Engineer: What is the target?

Analyst: A hydrolase from Rhizobiaceae, possibly a single domain of it. The binder is a nanobody.

Engineer: The target sequence is: MFADDGKLLTRYDKRYLSSSELGGWYTPGLQPVTFQVDDYRFGCAVCIESQFPEIFAEYERLGVDAVLFSSYGIPPHFQIALQAHAGLNCVWVAAATPAQAAHEGAGGVIGPDGRWISRGSEALEPSLAVAMLDRADPAYEIPLQRARPWRAKARQGDIYREKLVDDPRSVDRSGY

The starting nanobody is: EVQLVESGGGLVQAGGSLRLSCVASGIDFEYARLAWYRQPPGNERDWVATIVYDVPSYADSVKGRFTVSRDNAKNTLYLQMNSLEPEDTATYYCWDTANRIWGQGTLVTVSS

Predicted complex (target, then binder):
């Protein structure tokens, strides 16, 4: 990642490899990478990593606002996964693919509600998809101000602790 | 009712330190997205630092000098400011994105 003045900010090493990549010359990365642009935090994901929900859940826990995703082609099952990750973790996802692979599925930007905001072309030519990232946008009140904080609590179990009962049947599975 | 109350501002010499506090009420503090902004005299508000859960982030101009933190038991957001420079002179504000609420601000003046 490079700043607007050309300074190297960071490098993302792909953490989850395909079976062909793992059997070849590739070595997986070990750590998430985040960087800031103003008051917005970004994460990175590559290719097959769209198929690992733990990556996107980790970015949510790291306070990421948007995930930059790149792949050679974005086939329909990648698109479904990316939309789910955006909606489940209440993050933007900006997806890019080379023009020569765009016929497999265009790039675009997905909102924190899991819906496409903008799409690139599926033609074999360069295209742009543009979106405004704004946490104060009323269209995203529910995903950003309601769902994301509540889901963070739910994922840690905090909201359930006060409702737990001391019932041996809840821990004894022998009679079920 | 959501309220944010900043304190800890004052006059300090360059190279000095201050710790700002922002006491929050009426919000779910642990899961809130809370930020510090500052407004230098005659200028727009600039982002300084944010904390989401326990993960801080900083503007480039304050990295290494300022530390944002929080105490969930006291519903208090902190900004530890070290190695202060005259350019850090501003009114410092606490901001809650979800409720779109600013605090009243606390003035920091750094003399040369």
């Amino acid at each position: 990642m490079f700043a607007d003045d050309g300074k190297l900010l960071t490098r993302y090493d792909k953490r989850y490899l395909s079976s062909s990549e793992l059997g070849g010359w590739y070595t997986p990365g070990l750590q998430p990478v985040t960087f800031q642009v103003d008051d917005y935090r970004f994460g990175c994901a590559v290719c097959i990593e769209s198929q690992f929900p733990e990556i996107f859940a980790e970015y949510e826990r790291l306070g990421v606002d948007a995930v930059l995703f790149s792949s050679y082609g974005i086939p329909p099952h990648f698109q479904i996964a990316l939309q789910a990750h955006a909606g489940l973790n209440c993050v933007w996802v900006a997806a890019a693919t080379p023009a020569q692979a765009a016929h497999e599925g265009a790039g675009g930007v997905i909102g924190p509600d899991g819906r496409w905001i903008s799409r690139g072309s599926e033609a074999l030519e360069p295209s742009l998809a543009v979106a405004m990232l704004d946490r104060a946008d009323p269209a995203y009140e529910i995903p950003l101000q309601r769902a994301r904080p509540w889901r963070a609590k739910a994922r840690q179990g905090d909201i359930y602790r006060e409702k737990l009962v001391d019932d041996p049947r809840s821990v004894d599975r022998s009679g079920y | 009712e959501v309220q944010l109350v900043e304190s800890g501002g004052g006059l300090v010499q360059a190279g000095g330190s201050l710790r700002l506090s922002c006491v929050a009420s009426g919000i779910d503090f642990e899961y809130a997205r809370l930020a510090w902004y500052r407004q230098p005299p005659g200028n727009e508000r600039d982002w300084v630092a944010t904390i989401v859960y326990d993960v801080p982030s900083y503007a480039d101009s304050v990295k290494g000098r300022f530390t944002v933190s929080r105490d969930n038991a006291k519903n208090t957001l902190y900004l530890q400011m070290n190695s202060l420079e005259p350019e850090d002179t501003a009114t410092y504000y606490c901001w809650d994105t979800a409720n779109r609420i600013w605090g009243q601000g606390t003035l920091v003046t750094v003399s040369s």

Where do they meet?

Analyst: Numbering sequentially along each chain, the site takes in the target's strand residues Gln36 and Arg41, loops bearing Asp39, Gly63 and Arg135, and helical stretches at Glu60 to Leu62 and Glu141 to Gln156. All structures and outcomes here are model predictions, untested by experiment.

Engineer: Each variant is compared with the best design so far, the incumbent. Is T97W, in CDR3, worth keeping for binding?

Analyst: Yes, predicted binding improves, and it becomes the incumbent. The binder's Thr97 only grazes target Arg135 and Gln145, whereas tryptophan packs against Arg135 and Ala136. Its broad ring probably covers surface that threonine cannot reach, outweighing the loss of hydrogen bonds from binder Arg33 and Tyr37 to target Asp39.

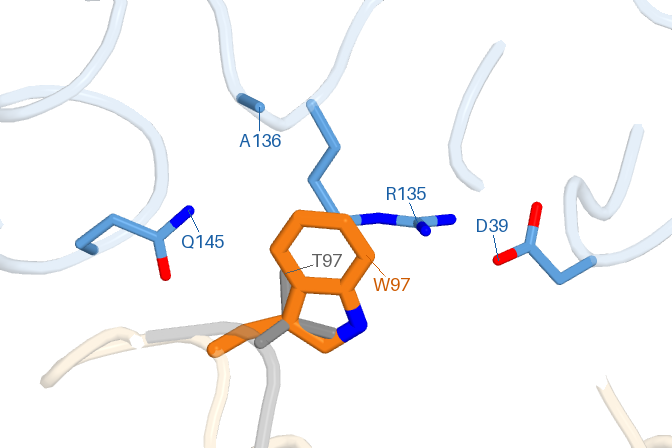
T97W near target Arg135, Ala136 and Gln145, with the old side chain gray, the new one orange and target residues blue. Here and below, any dashes link polar atoms that lie close in one sampled model; a bond that most other predictions lack is treated as absent in the text.

Engineer: Rate S57D in CDR2 with W97R in CDR3: helps, hurts or neutral?

Analyst: It hurts predicted binding badly, leaving no reliable pose. The binder's Ser57 had a hydrogen bond to target Arg41, and Trp97 lay against target Arg135. Arginine at 97 would put positive charge beside positive charge, a plausible problem, though either change could be responsible.

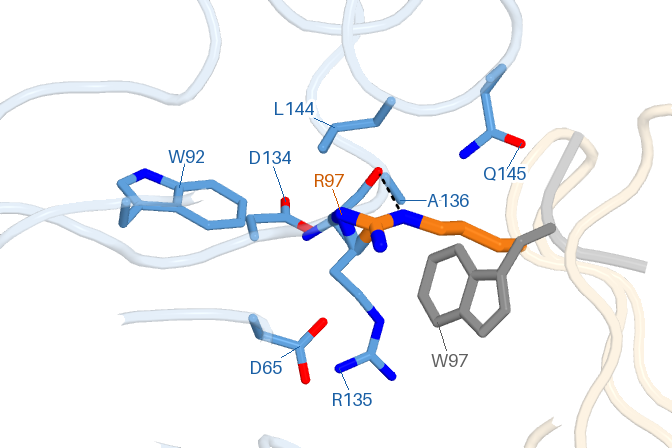
W97R near target Arg135, Ala136 and Gln145.

Engineer: Is Y58S in CDR2, with W97Y and A98D in CDR3, an upgrade over the incumbent?

Analyst: No, it is a large predicted downgrade, with no dependable placement. In the incumbent, Tyr58 bonds to target Gln36 through the backbone, Trp97 covers target Arg135 and Ala136, and Ala98 brushes target Gln145 and Arg146. A smaller ring or a new charge at the interface might be costly, but the three effects cannot be separated.

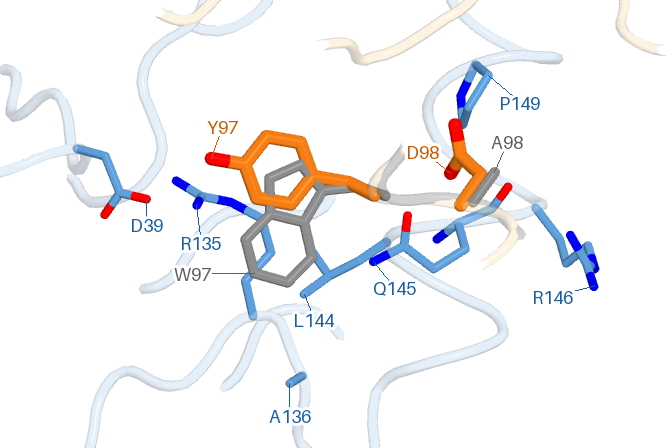
W97Y and A98D, overlaid on the earlier pose, near target Arg135, Ala136, Gln145 and Arg146.

Engineer: Is binding preserved, improved or reduced following V55F in CDR2?

Analyst: Reduced, in the prediction. Both valine and phenylalanine rest on target Leu62, so the ring finds no new partner. Meanwhile binder Tyr53 stops packing against target Glu60, and binder Tyr58 loses its bond to target Gln36. The extra bulk may nudge the loop out of position.

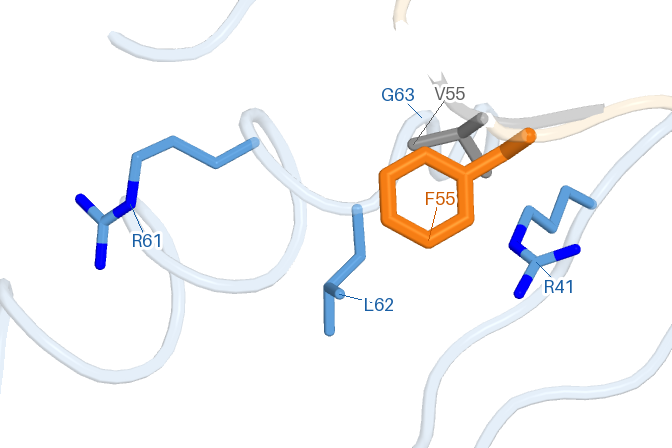
V55F near target Arg41, Arg61 and Leu62.

Engineer: Does V52L, also in CDR2, leave binding unchanged?

Analyst: No, predicted binding falls sharply, and the model cannot settle on a pose. The binder's Val52 has no consistent target contact in this incumbent, so the contacts do not explain it. The longer side chain may fit poorly in the loop as it stands.

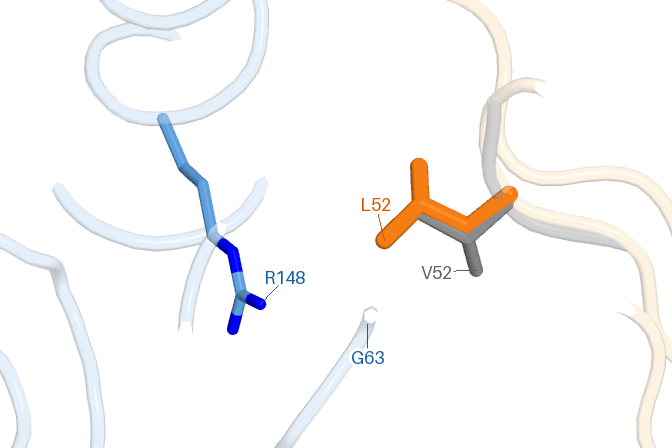
V52L, overlaid on the earlier pose, near target Gly63 and Arg148.

Engineer: Does Y31F in CDR1, with Y58V in CDR2, impair binding?

Analyst: No, it improves predicted binding, and both changes carry forward. The binder's Phe31 gives up tyrosine's hydrogen bond to target Asp158 but keeps the packing on Pro149, Ala152 and Lys153, and adds Gln156. That suggests the ring matters more than the hydroxyl on this helix. Binder Glu30 also no longer sits near the like charge of Asp158, while Val58 lacks Tyr58's backbone bond to target Gln36. Neither change can take the credit alone.

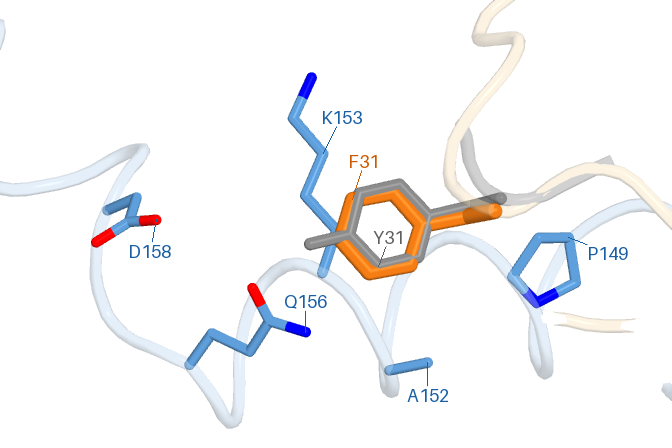
Y31F near target Pro149, Ala152, Lys153, Gln156 and Asp158.

Engineer: Are V52L and P56G in CDR2, with R100K in CDR3, worth adopting together?

Analyst: Yes, predicted binding improves, making this the incumbent. The binder's Leu52 packs against target Gly63, which valine only grazed. Gly56 gives up proline's backbone bond to target Arg41. Lys100 forms a salt bridge with target Glu141, where arginine had a hydrogen bond to the backbone of Ala136. Binder Asp28 also gains packing on target Lys153.

V52L alone fared very poorly on an earlier incumbent, so context evidently matters. Flexible glycine may let the loop accommodate leucine, but no variant isolates that.

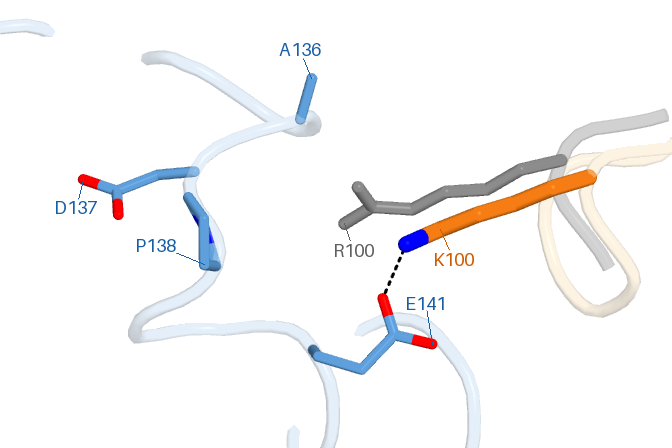
R100K near target Ala136 and Glu141.

Engineer: How do you rate F31Y in CDR1 with L52K in CDR2?

Analyst: The pair hurts heavily in the prediction, and no trustworthy pose emerges. The binder's Phe31 lay on the helix around target Ala152, and Leu52 on target Gly63. Earlier designs tolerate Tyr31, so lysine is the likelier cause: it brings a charge to a nonpolar contact near target Arg148.

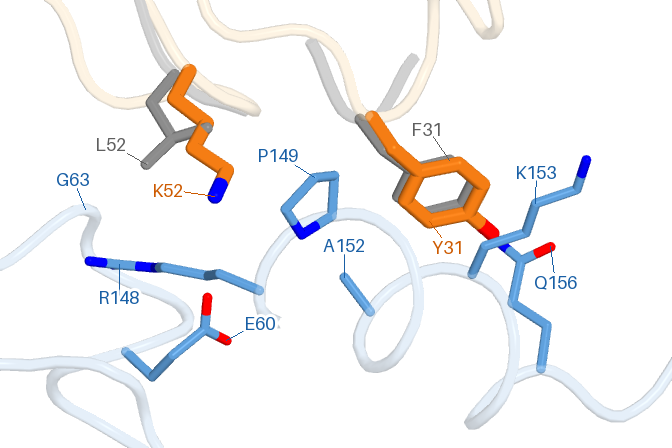
F31Y and L52K, overlaid on the earlier pose, near target Gly63, Arg148, Ala152 and Lys153.

Engineer: Is Y53L with V58T, both in CDR2, an upgrade?

Analyst: No, it is a steep predicted downgrade, without a credible pose. The binder's Tyr53 hydrogen-bonds to target Glu60 and packs against Glu60, Arg61 and Ala152. Leucine has neither its hydroxyl nor its flat ring. Val58 makes a backbone bond to target Gln36 in this incumbent, which threonine could in principle keep, so suspicion falls on position 53.

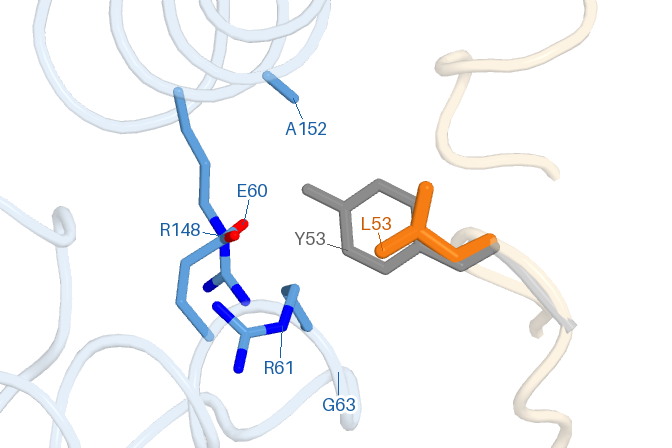
Y53L, overlaid on the earlier pose, near target Glu60, Arg61 and Ala152.

Engineer: After L52S and G56L in CDR2, is binding preserved, improved or reduced?

Analyst: Greatly reduced, by prediction, and the placement becomes uncertain. Serine is probably too short to reproduce binder Leu52's packing on target Gly63. Gly56 only skims target Arg41, but leucine there adds bulk and restricts the backbone. Either could upset the loop.

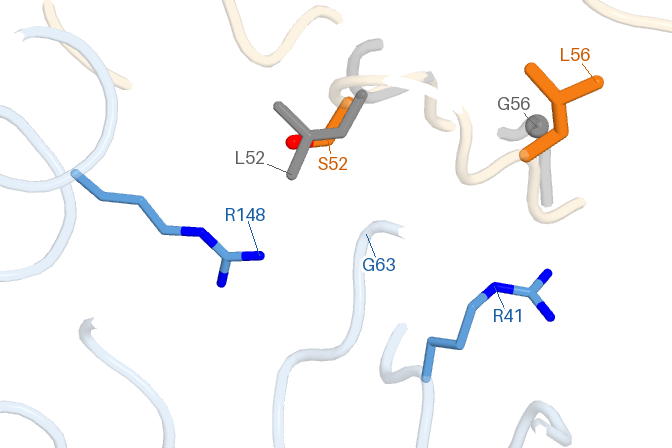
L52S and G56L, overlaid on the earlier pose, near target Arg41 and Gly63.

Engineer: Do V55Q and S57H, in CDR2, leave binding unchanged?

Analyst: No, computed binding drops a long way. The binder's Gln55 still touches target Leu62 but loses valine's packing on Arg41. His57 still rests on target Gln36 but loses serine's hydrogen bonds to Gln36 and Arg41. Both positions thus let go of Arg41, suggesting that compact side chains suit this strand.

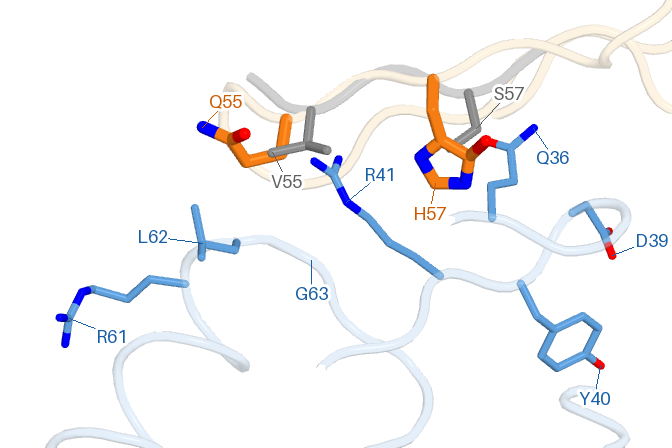
V55Q and S57H near target Gln36, Arg41 and Leu62.

Engineer: Do D28Y and F31A in CDR1, with Y53H in CDR2, impair binding?

Analyst: Yes, predicted binding is severely impaired, with no convincing pose. Tyrosine cannot make binder Asp28's salt bridge to target Lys153. Alanine removes the ring that binder Phe31 lays along that helix, and histidine may fall short of Tyr53's bond to target Glu60. With three contacts disturbed at once, their shares are unknown.

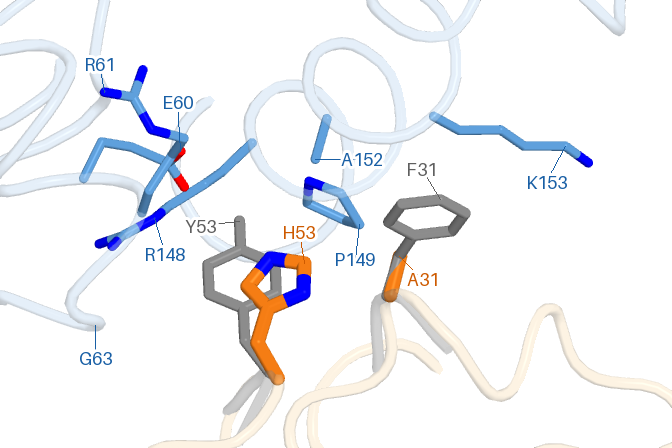
F31A and Y53H, overlaid on the earlier pose, near target Glu60, Arg61, Pro149 and Ala152.

Engineer: Would W97S with K100R, in CDR3, be worth keeping?

Analyst: No, predicted binding declines greatly, despite new hydrogen bonds. The binder's Ser97 and the backbone of Ala98 both bond to target Gln145. Arg100 keeps the salt bridge to target Glu141 and adds a bond to the backbone of Ala136. What disappears is tryptophan's packing on Arg135, Ala136 and Gln145. Given the earlier gain from T97W alone, that is the likely cost.

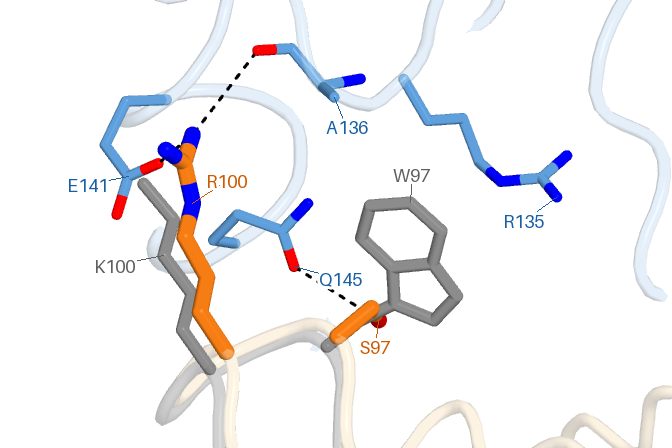
W97S and K100R near target Arg135, Ala136, Glu141 and Gln145.

Engineer: Rate Y53L on its own, in CDR2.

Analyst: It hurts predicted binding greatly, and the pose is again unreliable, so this change is damaging even without V58T. The binder's Tyr53 spans two target helices, touching Glu60 and Arg61 on one and Ala152 on the other. Leucine presumably cannot, though whether the ring or the hydroxyl matters more remains open.

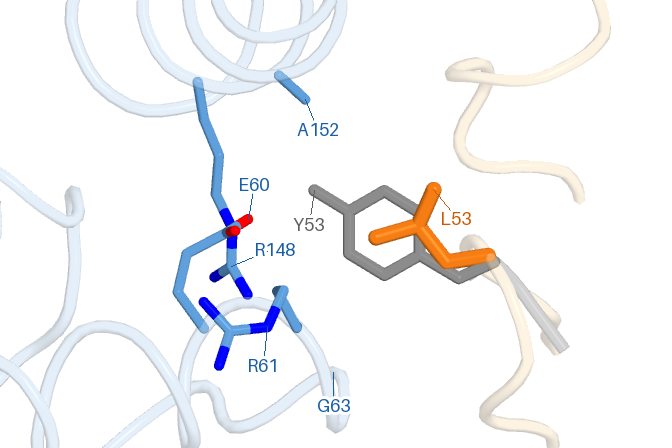
Y53L alone, overlaid on the earlier pose, near target Glu60, Arg61 and Ala152.

Engineer: Is E30T with F31T, in CDR1, an upgrade?

Analyst: No, it is a major predicted downgrade, and the binder finds no firm placement. Its Glu30 had a hydrogen bond to target Gln156, while Phe31 covered target Pro149, Ala152, Lys153 and Gln156. Short, polar threonines probably supply neither the reach nor the surface, although their separate effects are unknown.

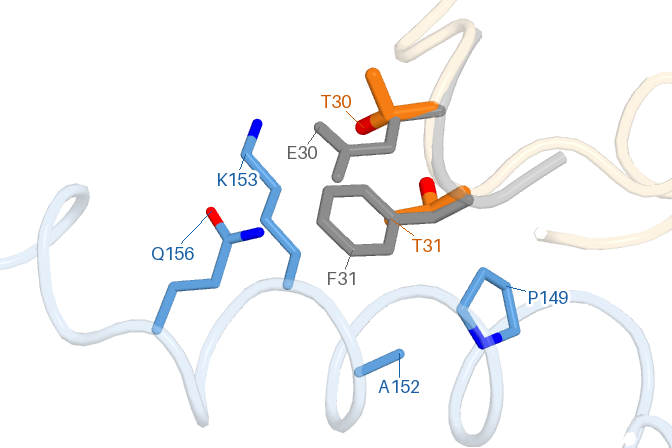
E30T and F31T, overlaid on the earlier pose, near target Pro149, Ala152, Lys153 and Gln156.

Engineer: With D28Y in CDR1, plus T50H and L52I in CDR2, is binding preserved, improved or reduced?

Analyst: Sharply reduced in the model, with no well-defined pose. The binder's salt bridge from Asp28 to target Lys153 is no longer possible. Histidine may be too bulky to copy Thr50's hydrogen bond to target Asp39, and isoleucine branches differently from the Leu52 that meets target Gly63. Any of these could contribute.

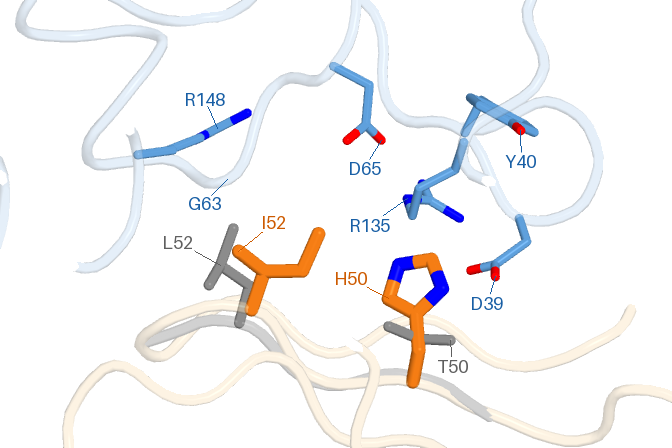
T50H and L52I, overlaid on the earlier pose, near target Asp39 and Gly63.

Engineer: Which design is best overall?

Analyst: The one carrying Y31F, V52L, P56G, Y58V, T97W and R100K. Its predicted binding is far better than the start's, and its interface is modelled with confidence.

Its sequence is: EVQLVESGGGLVQAGGSLRLSCVASGIDFEFARLAWYRQPPGNERDWVATILYDVGSVADSVKGRFTVSRDNAKNTLYLQMNSLEPEDTATYYCWDWANKIWGQGTLVTVSS

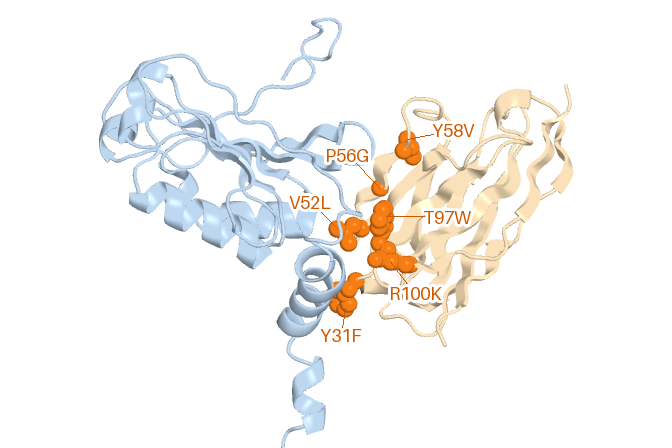
The whole final complex, with the target pale blue, the binder pale orange and side chains that differ from the start as orange spheres.

Engineer: What does this target want from a binder?

Analyst: The predictions favor aromatic side chains at three binder positions. Trp97, against target Arg135, Ala136 and Gln145, and Tyr53, against target Glu60, Arg61 and Ala152, have support from single changes. Phe31, on the helix from target Pro149 to Gln156, is supported only by combined ones.

Around these, the favored design pairs binder Asp28 with target Lys153 and binder Lys100 with target Glu141. Binder Trp47 and Thr50 hydrogen-bond to target Asp39, and compact Val55 and Ser57 fit along target Leu62, Arg41 and Gln36. Leucine at binder position 52 suits target Gly63, but is favored only in the later background that includes Gly56.

The predictions argue against trading those rings for small or polar residues, or enlarging position 55. Less certainly, they disfavor new positive charge at binder positions 52 and 97, close to the target's arginines.